# Mutating a nanobody against bacterial acylphosphatase

A glutamine projects from a helix of bacterial acylphosphatase, offering an amide that can both donate and accept hydrogen bonds. Our starting nanobody meets this target across that helix, a second helix and an adjoining loop. All structures here are models, and all binding outcomes are predictions drawn from them, not measurements.

Target sequence: MSSPKSHTSLLLRISGRVQGVGFRYTMRTIANQTGITGWVRNLPDGAVEALIQGDDAALAAMKAWCREGPAFARVDQVQETLRTGEAAHESFAIRG

Starting nanobody: EVQLVESGGGLVQAGGSLRLSCVASGIPLRRNVTAWYRQPPGNERDWVATIIGKRAFYADSVKGRFTVSRDNAKNTLYLQMNSLEPEDTATYYCWDFGYIIWGQGTLVTVSS

Computed backbone of the complex, before any changes:
């Protein structure tokens, strides 16, 4: 079987002062440059939630950036959860 | 003050090489995501390369020819450009994803 390399799916919950600081827009740009697909959204409690799919190198790069965020963000915590059985996304979308 | 200053552009013949530098002031590049973009004459800015931690990502048009790197001691981002083609003619810009700022650009002209 000669399929493309399997992609891991991670659900990230990013807490802190992370909304209204360009987090979602910046994440989409980085995702497009690194080959990550999935989505990102603001949560009602002020956190940012993202599903990221890609190879290990791309996911590591995205996680590293998320710990810092844009300059005006204060990232308190990045929680990650492995997602199995997640359908492959074809792009990276902002969902709200 | 946060500032990015590009340098190293110039005139080079096709097949040649050039190394661009982007010196950052007021931001420590070691923890940031930074990138090179370029704007060919009369066209939009196009992404060239991004460095995140120890990993580099490249646009398809430059893979294998360009290498991005960072010298944390000098707070400087580099773009090594080899096997230059006339289509690489553009103003090259440094961009920082953390502070959301551009440099002023450095012009690269590749003659045939």
């Amino acid at each position: 079987m000669s399929s493309p390399k399997s992609h891991t799916s991670l659900l990230l919950r990013i807490s802190g002062r992370v909304q209204g600081v360009g987090f979602r827009y910046t994440m989409r740009t980085i995702a497009n440059q690194t080959g990550i697909t999935g989505w990102v959204r603001n949560l009602p409690d002020g956190a940012v939630e993202a599903l990221i799919q890609g190879d290990d190198a791309a996911l590591a790069a995205m996680k590293a950036w998320c710990r810092e965020g844009p300059a005006f963000a204060r990232v308190d915590q990045v929680q990650e959860t492995l997602r199995t059985g997640e359908a492959a996304h074809e792009s990276f979308a902002i969902r709200g | 003050e946060v500032q990015l200053v590009e340098s190293g552009g110039g005139l080079v013949q096709a097949g040649g090489s050039l190394r661009l530098s982007c010196v950052a002031s007021g931001i420590p590049l070691r923890r940031n995501v930074t990138a090179w973009y370029r704007q060919p004459p009369g066209n939009e800015r196009d992404w060239v390369a991004t460095i995140i931690g120890k990993r580099a990502f490249y646009a398809d048009s430059v893979k294998g020819r360009f290498t991005v790197s960072r010298d944390n001691a000098k707070n400087t981002l580099y773009l090594q450009m080899n096997s230059l083609e006339p289509e690489d003619t553009a103003t090259y810009y440094c961009w920082d994803f953390g502070y959301i700022i551009w440099g002023q650009g450095t012009l690269v002209t590749v003659s045939s």

Numbering is sequential along each chain, not an antibody scheme. The glutamine, target Gln33, hydrogen-bonds with binder Tyr37, Trp47 and Thr50. Each variant is built on and compared with the reference, the best design so far. Mutated residues always belong to the binder.

## Isoleucine in place of Gly98, lysine in place of Tyr99

In CDR3, Gly98 makes a backbone hydrogen bond with target Ala71, and Tyr99 rests against the same alanine. With these mutations, affinity will probably stay put, so the reference stands. Ile98 keeps the bond and reaches target Glu68, while Lys99 only grazes Ala71. Gains may offset losses, which include some packing by binder Phe57.

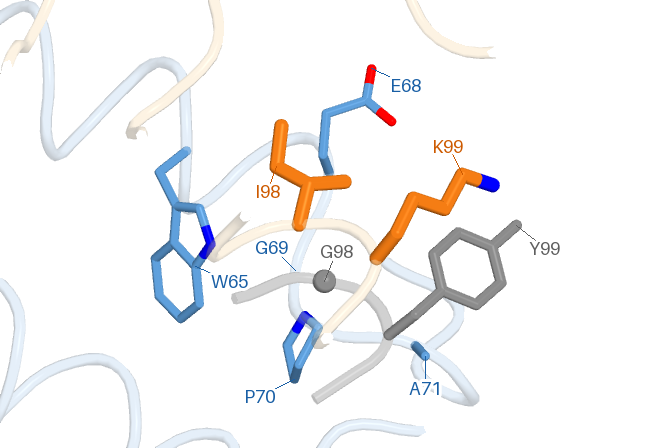
Ile98 and Lys99 near target Glu68 and Ala71, with old side chains gray, new ones orange and target residues blue. The close-ups each come from a single predicted structure, whose polar contacts are dashed; the text counts only contacts that most of the models share.

## Isoleucine in place of Thr50, lysine in place of Arg55

In CDR2, Thr50 bonds to target Gln33 and Arg55 lies against target Ala57. Predicted affinity is greatly diminished, and no reliable pose emerges. Isoleucine lacks threonine's hydroxyl, a plausible cause, though the lysine may contribute.

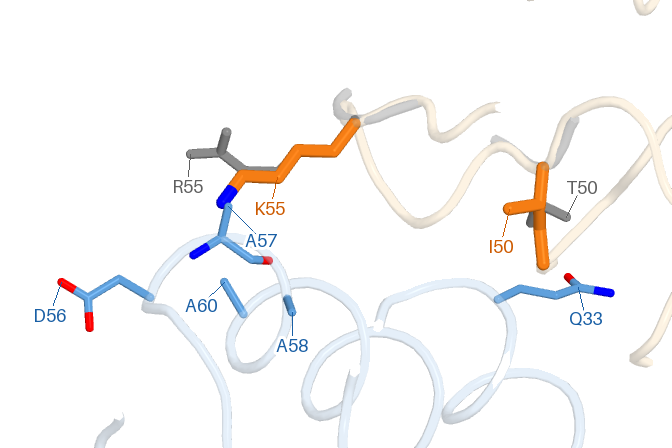
Ile50 and Lys55 laid onto the earlier pose, near target Gln33 and Ala57.

## Valine, lysine, threonine and methionine in place of Thr50, Arg55, Phe97 and Gly98

These mutations revisit the contacts with target Gln33, Ala57 and Ala71 and remove Phe97, which covers target Thr26, Thr29 and Ile30. Calculations indicate that they strongly disfavor complex formation. The pose is uncertain, but losing both a hydroxyl and a ring could explain the drop.

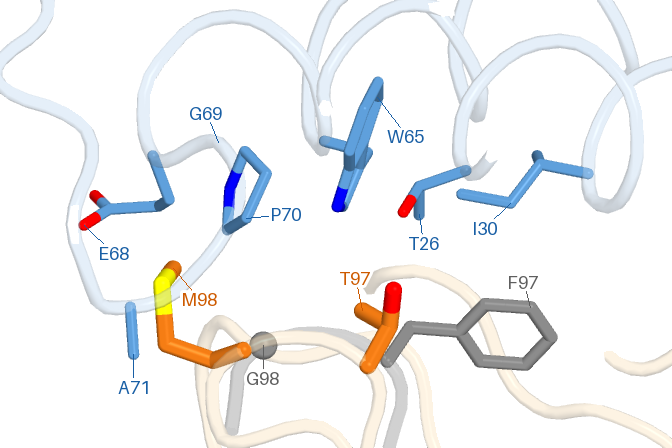
Thr97 and Met98 laid onto the earlier pose, near target Ile30 and Glu68.

## Phenylalanine, isoleucine, lysine and methionine in place of Arg55, Gly98, Tyr99 and Ile100

Arg55 touches target Ala57, Gly98 and Tyr99 meet target Ala71, and Ile100 has no steady partner. The complex is likely tighter, and this variant becomes the reference. Phe55 spans target Ala57 and Ala60, while Met100 brushes target Thr26, Pro70 and Ala71. Ile98 and Lys99 repeat their earlier contacts. That pair was neutral on its own, so the gain probably involves Phe55, Met100 or both.

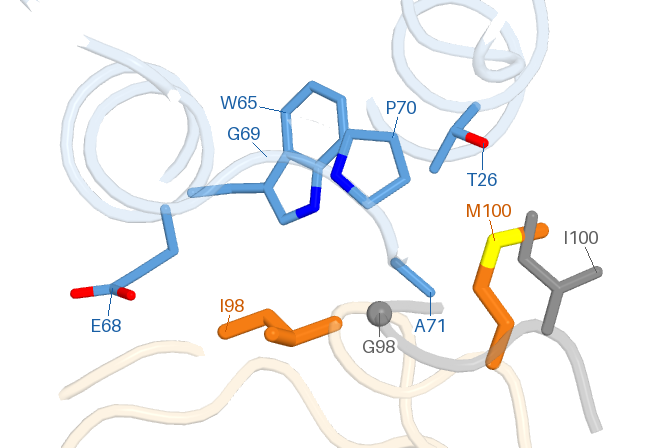
Ile98 and Met100 beside target Glu68, Pro70 and Ala71.

## Leucine in place of Phe57, valine in place of Ile98

Phe57 bridges the target helices at Thr34, Ala58 and Ala61, and Ile98 meets target Glu68 and Ala71. The predicted outcome is a steep decline, with no dependable pose. Both side chains shrink, and leucine may cover the helices less well than a flat ring.

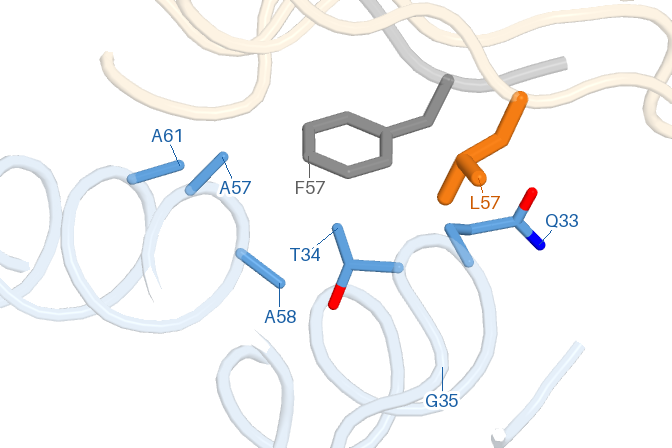
Leu57 near target Thr34, Ala58 and Ala61.

## Leucine in place of Ile52, tyrosine in place of Phe57

Both original residues contact target Ala61. Replacing them greatly weakens modeled binding. The nanobody adopts a different pose, with Leu52 against target Ala64, Trp65 and Glu68, and Tyr57 against target Ala60, Lys63 and Ala64. Altered branching or an added hydroxyl may fit the original site poorly.

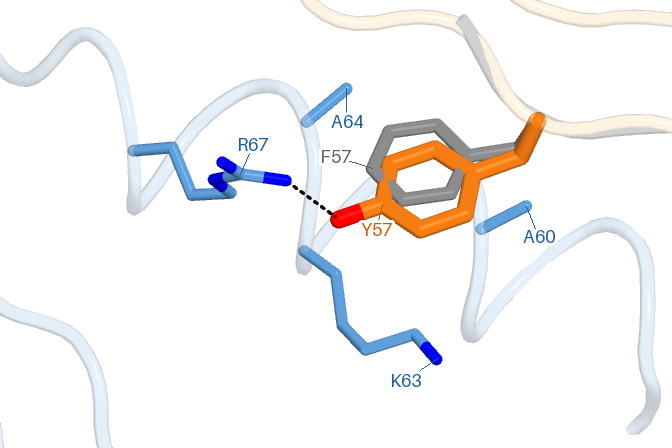
Tyr57 near target Ala60, Lys63 and Ala64, with the old binder laid onto the new pose.

## Serine in place of Arg31, methionine in place of Phe97

Arg31 in CDR1 forms a salt bridge with target Glu68, and Phe97 now covers target Thr29, Ile30 and Gln33. With these mutations, affinity will probably decrease. Ser31 hardly reaches Glu68, Met97 retains only Ile30, and binder Trp47 loses its bond to Gln33. Lost charge pairing and reduced packing could both matter.

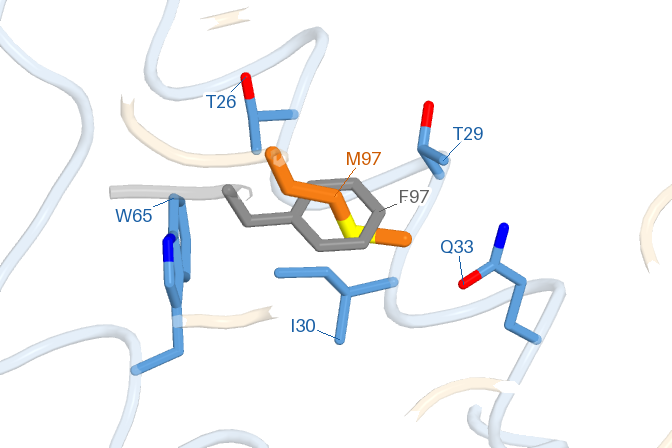
Met97 near target Thr29, Ile30 and Gln33.

## Arginine in place of Phe55, tryptophan in place of Phe57

Phe55 rests on target Ala57 and Ala60, and Phe57 on target Thr34, Ala58 and Ala61. Predicted affinity is improved, and both mutations carry forward. The restored Arg55 touches only Ala57. Trp57 keeps the old ring's contacts, adds target Gln33 and hydrogen-bonds to the Thr34 backbone. Binder Phe97 also gains a bond from its backbone to target Trp65. The broader indole, with its NH donor, is a plausible explanation, though neither mutation is tested alone.

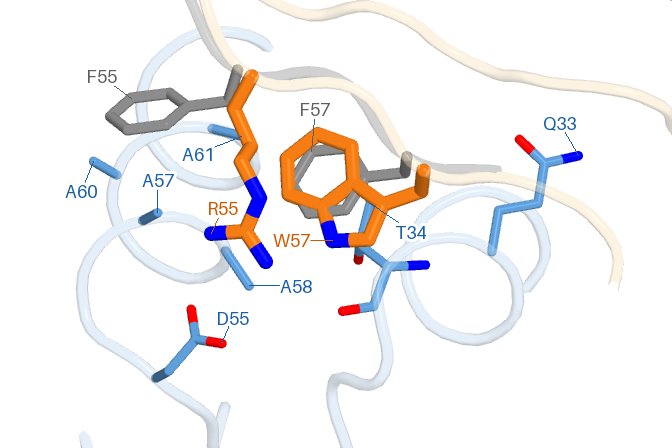
Trp57 and Arg55 near target Gln33, Thr34 and Ala57.

## Leucine, methionine, leucine and glutamate in place of Thr50, Ile52, Ile98 and Met100

Thr50 and Ile52 meet target Gln33 and Ala61 respectively, while Ile98 and Met100 together cover target Glu68, Pro70 and Ala71. Calculations indicate that this set strongly disfavors binding. Met52 and Leu98 preserve their predecessors' contacts, but Leu50 touches Gln33 without bonding, and Glu100 trades loop packing for a hydrogen bond to target Thr26. Either of these exchanges could be costly.

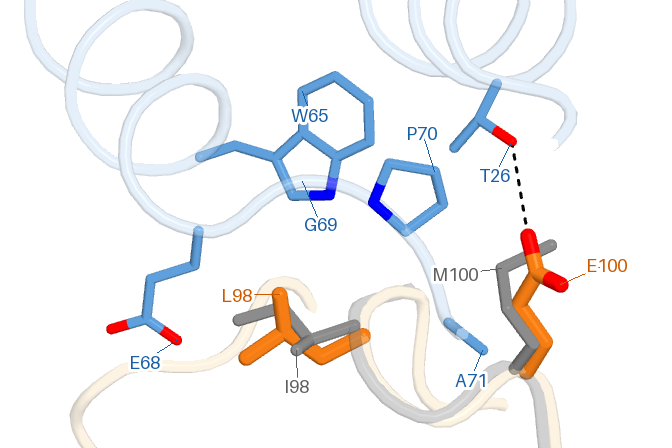
Leu98 and Glu100 near target Thr26, Glu68 and Pro70.

## Glycine, valine, tyrosine and arginine in place of Val33, Ile52, Trp57 and Lys99

Val33 contacts target Ile30 and Trp65, Ile52 and Trp57 share target Ala61, and Lys99 skims target Ala71. The complex is likely far looser and cannot be placed reliably. Shrinking several packing residues together may leave gaps.

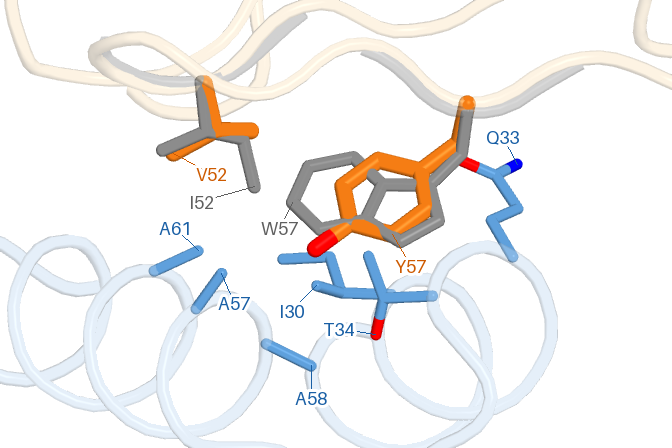
Tyr57 and Val52 laid onto the earlier pose, near target Thr34 and Ala61.

## Isoleucine in place of Val33, glutamate in place of Lys99

Val33 sits against target Ile30 and Trp65, with Lys99 at the edge of target Ala71. The predicted outcome is essentially no change, and the reference stays. Ile33 keeps the Trp65 contact, while Glu99 remains peripheral, which may explain why reversing the charge is tolerated.

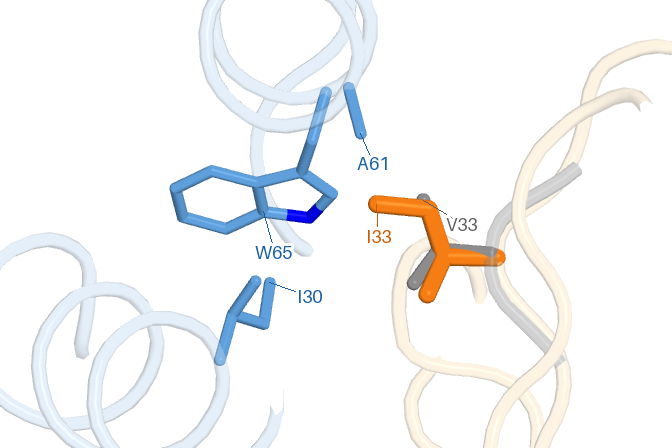
Ile33 near target Ile30 and Trp65.

## Leucine in place of both Ile52 and Trp57

Ile52 touches target Ala61, and Trp57 spans both target helices. The mutations sharply weaken computed binding and leave the pose unresolved. Leucine offers neither the indole's breadth nor its hydrogen bond, a likely part of the loss.

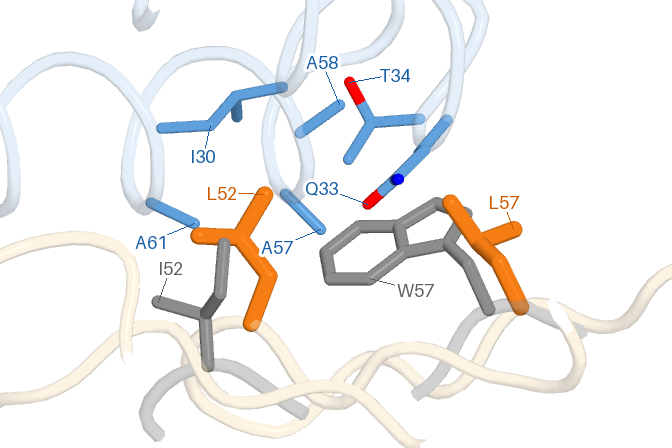
Leu52 and Leu57 near target Thr34 and Ala61.

## Arginine, alanine, asparagine and alanine in place of Thr50, Trp57, Phe97 and Ile98

The original residues reach across the site, including target Gln33, Thr34, Ile30 and Glu68. Without them, affinity will probably fall steeply. No credible pose remains, presumably because so much packing and hydrogen bonding is disturbed at once.

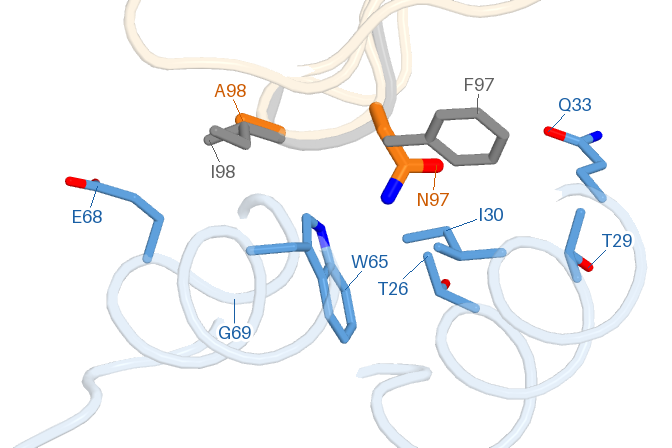
Asn97 and Ala98 laid onto the earlier pose, near target Ile30 and Glu68.

## Isoleucine in place of Arg55, phenylalanine in place of Ile98

Arg55 contacts target Ala57, and Ile98 meets target Glu68 and Ala71. Predicted affinity is greatly diminished. With no trustworthy pose, contacts cannot explain why.

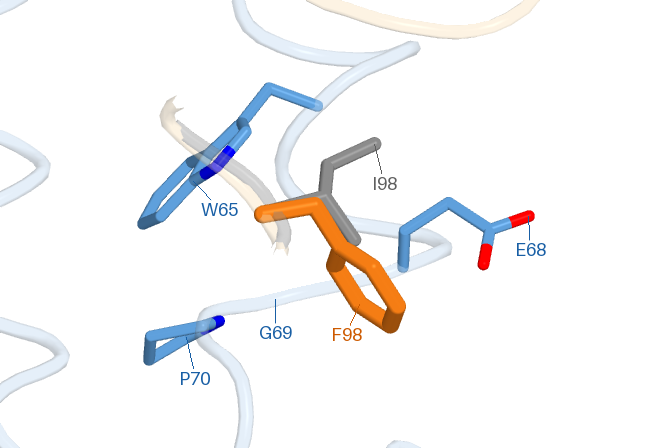
Phe98 laid onto the earlier pose, near target Trp65 and Glu68.

## Phenylalanine in place of both Val33 and Ile98

Val33 lies against target Ile30 and Trp65, and Ile98 against target Glu68. Calculations indicate a roughly neutral effect, so neither mutation is kept. Both rings reach Trp65, but binder Trp57 and Met100 lose some packing, perhaps cancelling the gain. Tolerance of Phe98 here casts suspicion on Ile55 in the previous variant.

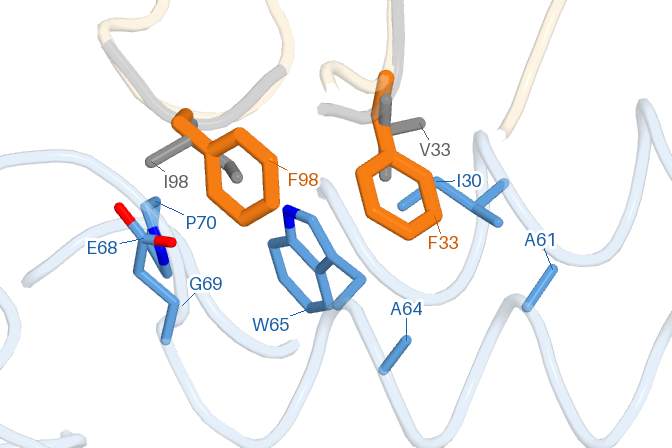
Phe33 and Phe98 near target Ala61, Trp65 and Glu68.

## Serine in place of Asn32, alanine in place of Val33

Asn32 has no lasting target contact, while Val33 touches target Ile30 and Trp65. The complex is likely much tighter, making this variant the reference. Ser32 also lacks a steady partner and Ala33 merely grazes Trp65, so contacts do not explain the gain. Smaller residues might let CDR1 settle more comfortably.

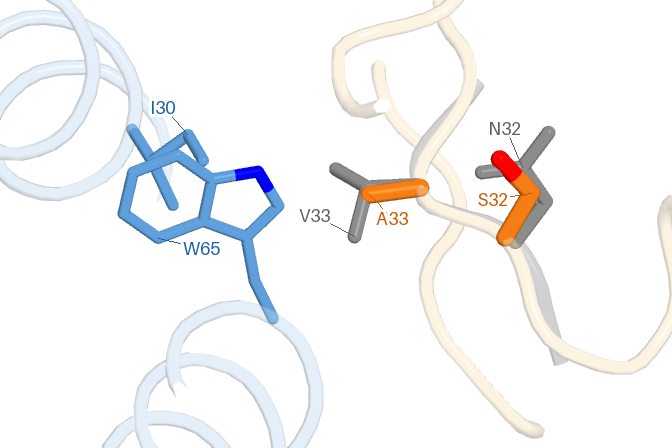
Ser32 and Ala33 with target Ile30 and Trp65.

## Asparagine, lysine, methionine and glutamate in place of Thr50, Phe97, Ile98 and Lys99

Thr50 bonds to target Gln33, Phe97 covers target Thr29 and Ile30, and Ile98 and Lys99 adjoin target Ala71. The predicted outcome is a large decline, without a settled pose. A charged lysine facing nonpolar Ile30 may be unfavorable, as may losing threonine's hydrogen-bond geometry.

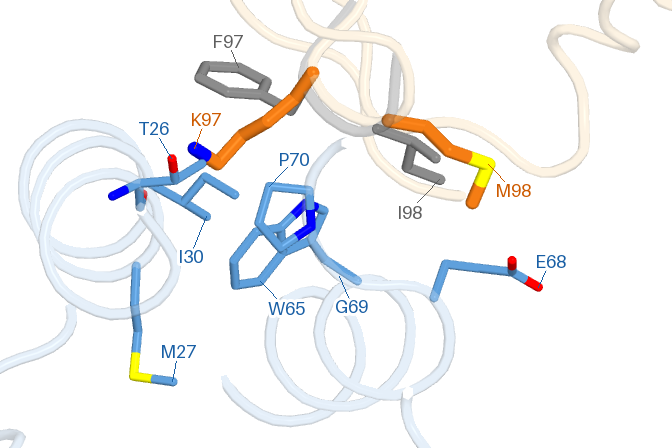
Lys97 and Met98 laid onto the earlier pose, near target Ile30 and Trp65.

## What this target wants from a binder

The best design carries Ser32, Ala33, Trp57, Ile98, Lys99 and Met100, and is predicted to bind far better than the starting nanobody.

Final sequence: EVQLVESGGGLVQAGGSLRLSCVASGIPLRRSATAWYRQPPGNERDWVATIIGKRAWYADSVKGRFTVSRDNAKNTLYLQMNSLEPEDTATYYCWDFIKMIWGQGTLVTVSS

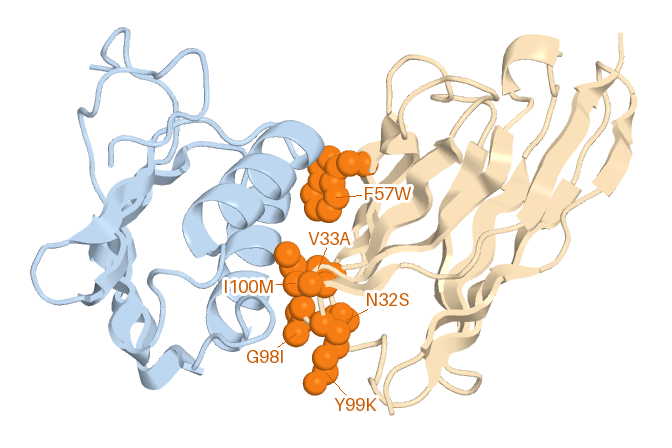
The final complex, with the target pale blue, the binder pale orange and side chains that differ from the start as orange spheres.

The predictions favor surrounding target Gln33 with hydrogen-bond partners: binder Tyr37, Trp47 and Thr50. Along the helices, they favor aromatic Trp57 and Phe97, supported by branched Ile52 and the long side chain of Arg55. Near the target loop, nonpolar Ile98 and Met100 supply packing beside a backbone bond to target Ala71. Small residues at binder positions 32 and 33 are favored as a pair, while position 99 appears permissive.

The predictions argue against replacing Thr50 or Phe97, or putting leucine, alanine or tyrosine at binder position 57. Every such variant fares worse in the models, although each also carries other mutations that may share the blame.